Our target is the regulatory protein RecX from Nitrospirota: MSRRVTSKAAPSPDQWLQLAVRALARSDRTTAQIERLLAAKGASPAQIRAAVRRLTSLRYLDDVAFAARWADRRLARMPMGRARLQDELLATGCPEHIVQAMLRTTYRKVSERDLAMQVVMLAGQASSTRTRDRLARLLSQRGFDDDTIETVMGPLMRDGS

We start from this nanobody, numbered straight along its chain: QVQLVESGGGLVQAGGSLRLSCAASGRTSSILIMAWFRRAPGKEREFVAAIFWSDGSTYYTDSVKGRFTISRDHAKNTVSLQMNSLRPEDTAVYYCAAFARGPNPDDWILSWGQGTRVTVSA

All the structures and binding effects here are computed rather than measured, and they may be mistaken.

## Step 1: Trp108→Pro

As a variant of the starting nanobody, our first reference, Trp108→Pro is predicted to be a weaker binder of RecX. This CDR3 tryptophan lies against the target's Arg132, Leu135, Met153 and Leu156. With proline, the nanobody can no longer be placed reliably. Proline removes a broad ring, restricts the backbone and gives up its NH, and any of these could matter. We keep the reference.

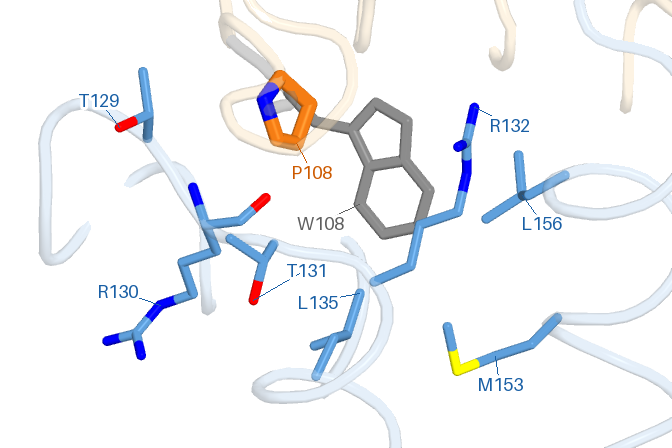
Trp108→Pro, laid onto the reference pose, with the old side chain gray, the new one orange, and target residues including Arg132, Leu135 and Leu156 blue. Only one of the repeated predictions is pictured each time, with dashes for its possible hydrogen bonds; the text counts only contacts that most of the models share.

## Step 2: Phe52→Trp

Adding Phe52→Trp to the binder should make binding weaker. Phe52, in CDR2, meets a nonpolar patch formed by RecX's Met117, Val152, Pro155 and Leu156. Tryptophan has suitable chemistry for that surface but may be too bulky. That remains a guess, since the variant has no dependable pose, and we leave it behind.

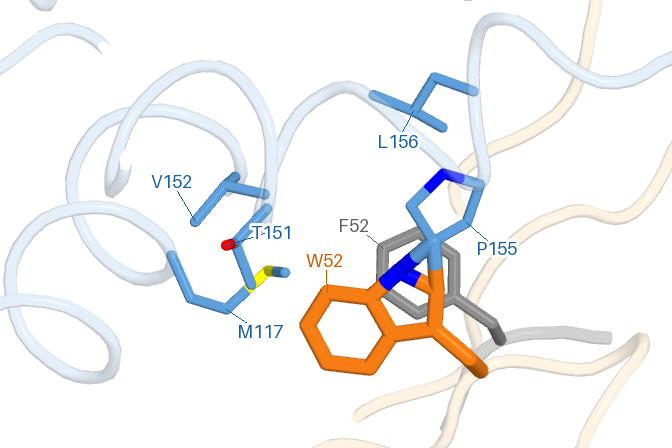
Phe52→Trp beside target residues Met117, Val152, Pro155 and Leu156.

## Step 3: Tyr59→Lys

Tyr59→Lys, applied to this nanobody, yields what is modelled as a looser binder. This CDR2 tyrosine rests on the target's Arg113, Met117, Thr151 and Val152, and hydrogen-bonds to the backbone of Thr151. Where lysine would sit is unclear, but it plausibly loses the ring's packing while bringing a positive charge near Arg113. Tyrosine stays.

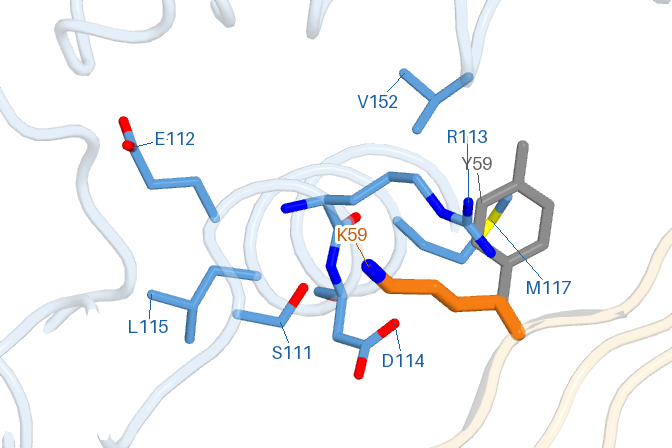
Tyr59→Lys, superimposed on the reference pose, near RecX's Arg113, Asp114, Met117 and Val152.

## Step 4: Leu32→Met

As a result of Leu32→Met, predicted affinity is essentially neither gained nor lost. Either side chain at this CDR1 position touches the target's Leu156, so the two seem to do the same nonpolar job. Elsewhere, binder Phe99 picks up target Leu135, while binder Leu110 lets go of target Gln125. The reference keeps its leucine.

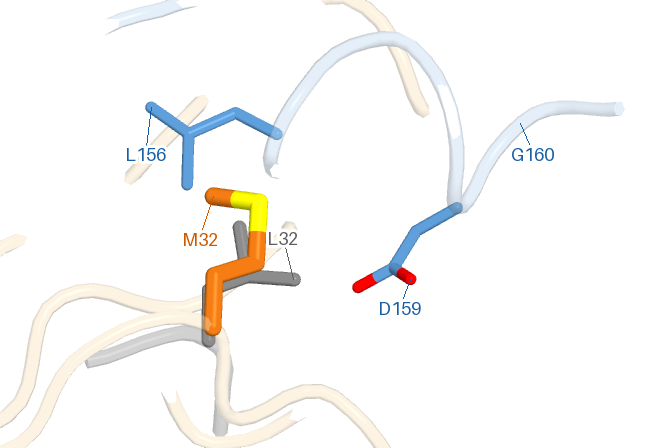
Leu32→Met with target residues Leu156, Asp159 and Gly160.

## Step 5: Asp106→Asn

The Asp106→Asn variant of the reference is computed to be a stronger binder. In CDR3, Asp106 forms a salt bridge with RecX's Arg132, whereas the neutral asparagine leans on neighbouring Thr131. Meanwhile, binder Phe47 moves from target Met117 to Met121, which binder Leu110 stops touching.

These contacts don't readily explain the gain. Perhaps the salt bridge never repays the cost of drawing a charge partly out of water. We carry Asn106 forward in the new reference.

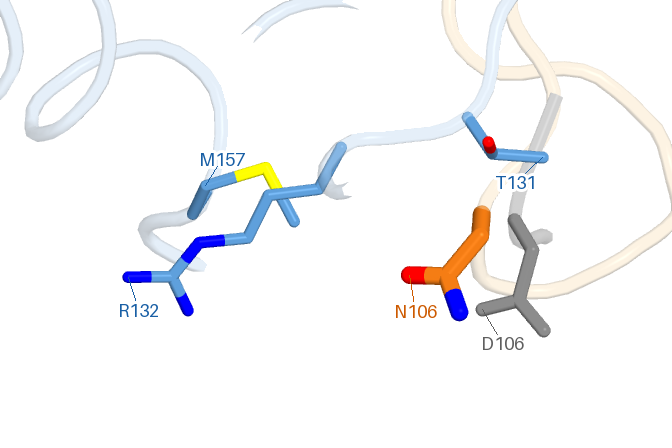
Asp106→Asn next to the target's Thr131, Arg132 and Met157.

## Step 6: Tyr59→Glu

Introducing Tyr59→Glu should make binding much weaker. In the current reference, the tyrosine covers RecX's Arg113, Met117 and Val152. You might expect glutamate to pair with that arginine, but no convincing bound arrangement emerges. A charge is probably a poor match for the methionine and valine, and we keep the ring.

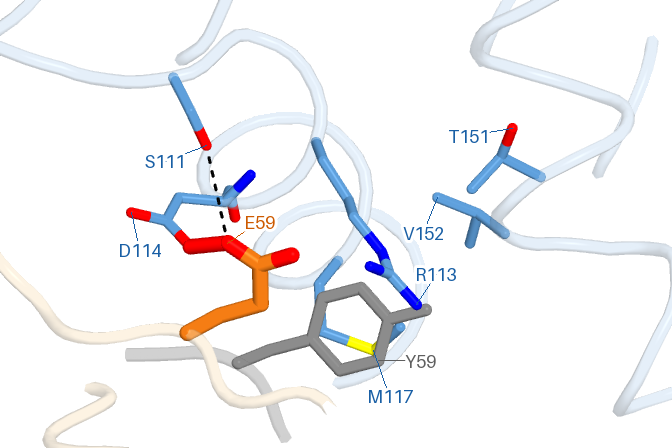
Tyr59→Glu among target residues Arg113, Asp114, Met117 and Val152.

## Step 7: Tyr59→Asp

Applied to the same reference, Tyr59→Asp yields a far looser binder in the prediction. Again the variant's placement is uncertain. Aspartate has glutamate's charge with less reach, so it seems ill equipped to replace a ring spanning the target's Arg113, Met117 and Val152. We set it aside.

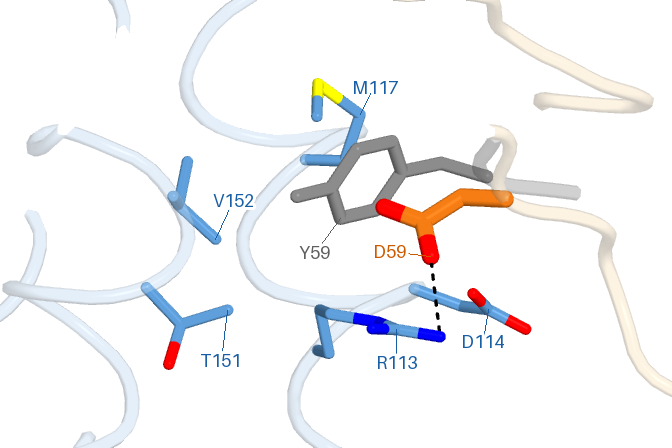
Tyr59→Asp with RecX's Arg113, Met117, Thr151 and Val152.

## Step 8: Tyr59→Lys, revisited

With Tyr59→Lys, now alongside Asn106, a great deal of predicted affinity is lost. The tyrosine's contacts with target Arg113, Met117 and Val152 give way to a complex too uncertain to interpret. Since both signs of charge fare badly here, the likely common cause is the loss of aromatic packing. The reference stands.

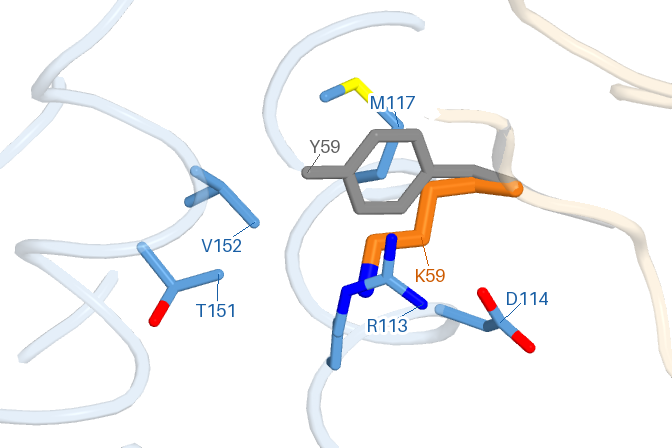
Tyr59→Lys, overlaid on the reference pose, beside target residues Arg113, Met117 and Val152.

## Step 9: Trp108→Leu

As a variant of the reference, Trp108→Leu is expected to bind more strongly. By now the tryptophan touches RecX's Arg130, Thr131, Arg132, Leu135, Met153 and Leu156, and its backbone hydrogen-bonds to that of Thr129. Leucine packs only against Arg132, and the backbone bond moves to Arg130. Binder Phe47 also regains target Met117.

So a broader set of contacts need not be better. Leucine may let the loop settle more comfortably, while keeping the backbone NH and flexibility that proline lacks. Leu108 joins the reference.

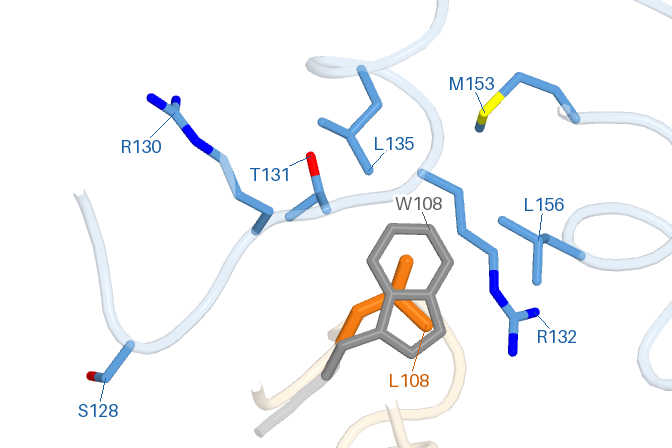
Trp108→Leu with target residues including Arg130, Arg132, Leu135 and Leu156.

## Step 10: Leu110→Phe

Adding Leu110→Phe should make binding tighter. This CDR3 leucine sits against Gly124 and Gln125 on a RecX helix, with a main-chain hydrogen bond to the backbone of the target's Ser128. Phenylalanine preserves all of that and also reaches target Met121. Glycine leaves an open spot on a helix surface, and a flat ring plausibly covers it better. We take Phe110 into the reference.

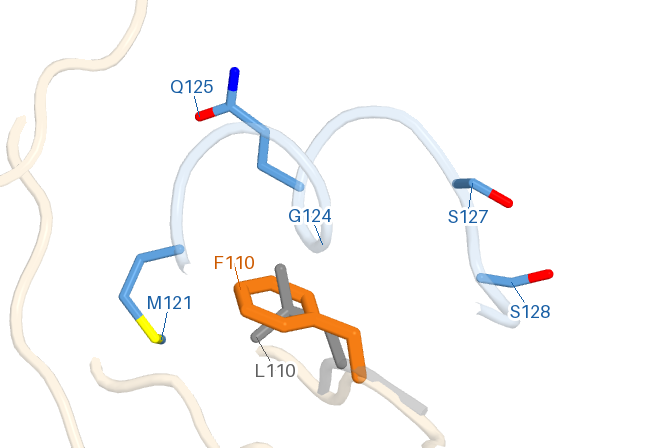
Leu110→Phe alongside the target's Met121, Gly124, Gln125 and Ser128.

## Step 11: Asp107→Gly

Asp107→Gly, applied to this binder, is predicted to yield a much looser complex. The CDR3 aspartate contacts RecX's Thr129, while glycine only grazes Arg113, on another part of the target. Binder Phe52 also loses target Leu156, and binder Phe99 loses target Met121. Glycine's extra freedom may unsettle the loop, with effects that spread across the interface. We retain Asp107.

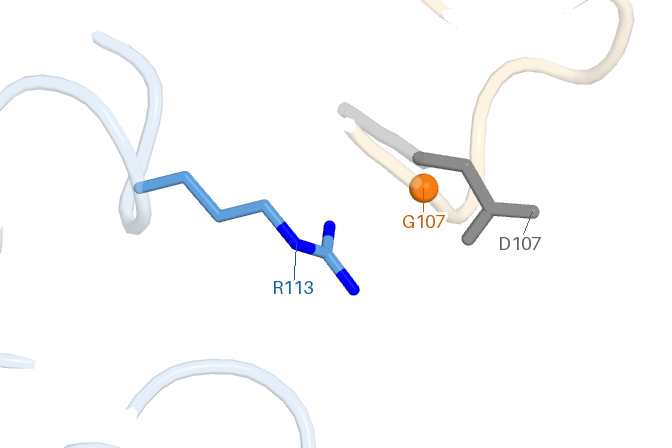
Asp107→Gly near target Arg113, with the reference binder laid onto the new pose.

## Step 12: Ala50→Tyr

As a result of Ala50→Tyr, computed affinity falls sharply. Both residues at this CDR2 position touch RecX's Met117, but with tyrosine the nanobody sits differently. Its Ile33 loses target Met117 and Met121, and its Phe47 loses Met121 too. Binder Phe99, Phe110 and Trp112 gain target Leu156, Leu135 and Met121, respectively, apparently without making up the difference. The likely lesson is that there is little room here, so alanine remains.

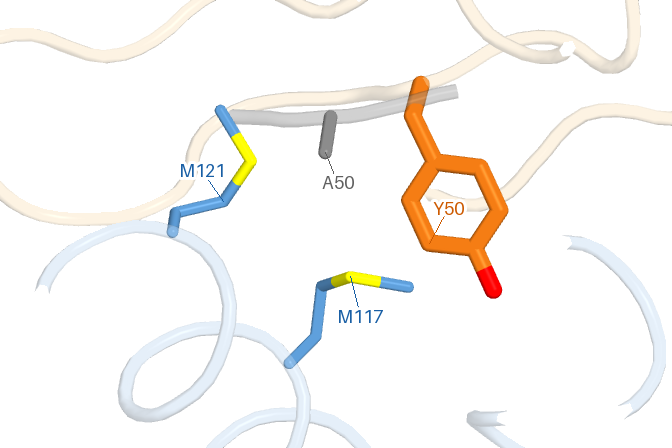
Ala50→Tyr beside RecX's Met117 and Met121.

## Step 13: Ile33→Val

The Ile33→Val variant is modelled as about as effective a binder as the reference. In CDR1, isoleucine touches the target's Met117, Met121 and Leu156, and the shorter valine keeps the last two. Binder Asn106 also gains a hydrogen bond to the backbone of target Asp133. These changes may be minor or may cancel, and we continue with Ile33.

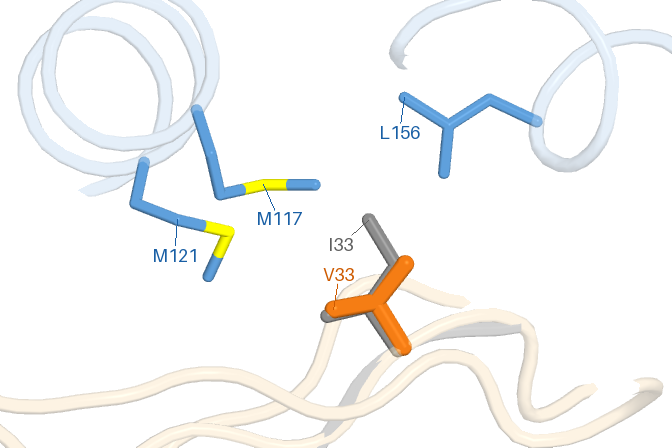
Ile33→Val with target residues Met117, Met121 and Leu156.

## Step 14: Asp107→Pro

Putting Asp107→Pro into the binder should weaken binding greatly. Aspartate rests on RecX's Thr129, whereas the proline variant finds no well-defined position on the target. Glycine loosens a backbone and proline stiffens it, yet both do poorly, suggesting that the loop needs a particular shape, the aspartate side chain, or both. The reference is unchanged.

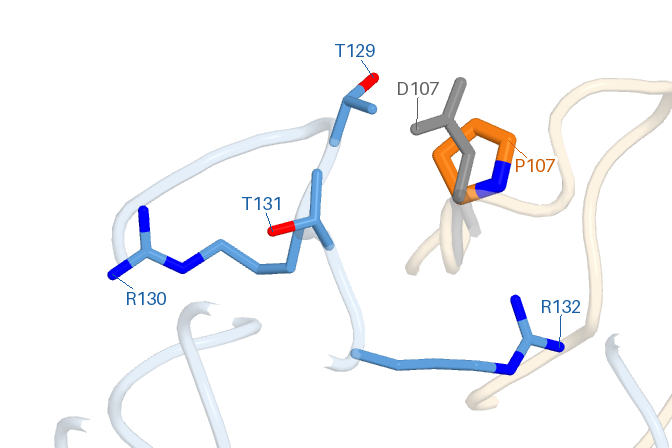
Asp107→Pro, placed on the reference pose, by target residues Thr129 through Arg132.

## Step 15: Phe52→Ser

Phe52→Ser, applied to the reference, yields a tighter predicted binder. The ring touches RecX's Met117, Val152, Pro155 and Leu156, and serine keeps only Pro155. Other residues adjust, though. Binder Ile33 trades target Met121 for Pro155, binder Phe99 reaches target Leu156, and binder Asn106 hydrogen-bonds to the backbone of target Asp133.

Taken with the tryptophan result, this suggests that less bulk at position 52 lets the rest of the nanobody seat better. We adopt Ser52.

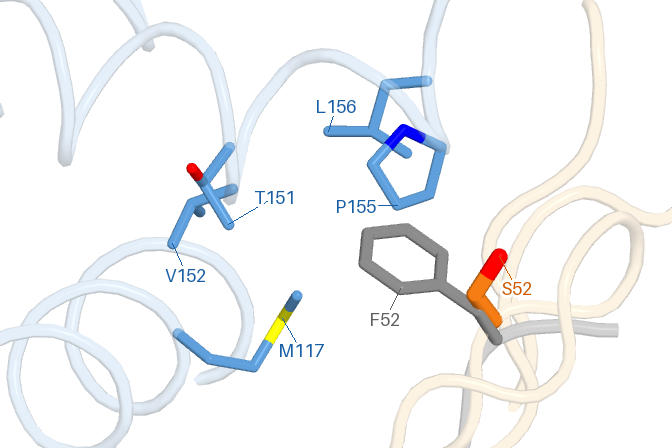
Phe52→Ser near the target's Met117, Val152, Pro155 and Leu156.

## What RecX wants from a binder

The best design combines Phe52→Ser/Asp106→Asn/Trp108→Leu/Leu110→Phe and is predicted to bind far better than the start, with a confidently modelled interface. Here is its sequence: QVQLVESGGGLVQAGGSLRLSCAASGRTSSILIMAWFRRAPGKEREFVAAISWSDGSTYYTDSVKGRFTISRDHAKNTVSLQMNSLRPEDTAVYYCAAFARGPNPNDLIFSWGQGTRVTVSA

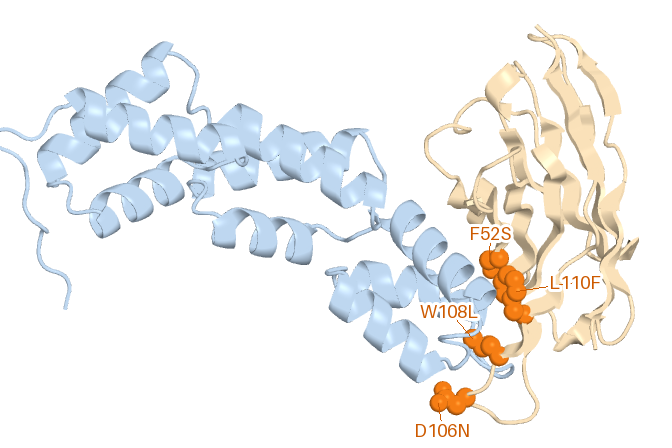
The final complex, with RecX pale blue, the nanobody pale orange, and the side chains that differ from the start as orange spheres.

The predictions favor nonpolar cover for the target's Met117, Met121 and Leu156, supplied by the binder's Leu32, Ile33, Ala50, Phe99, Leu108 and Phe110. Framework Phe37 and Phe47 add packing, and binder Lys65 pairs with target Asp114, though no step tests those three.

On the nanobody, they favor tyrosine at 59, phenylalanine over leucine at 110, and small side chains at 50 and 52, while 32 and 33 each tolerate a similar nonpolar residue. In CDR3 they favor neutral Asn106, the original Asp107 and medium-sized Leu108, a stretch whose backbone hydrogen-bonds to the target's Arg130 and Arg132.

What they advise against is a charge at 59, extra bulk at 50 or 52, glycine at 107, and proline at 107 or 108.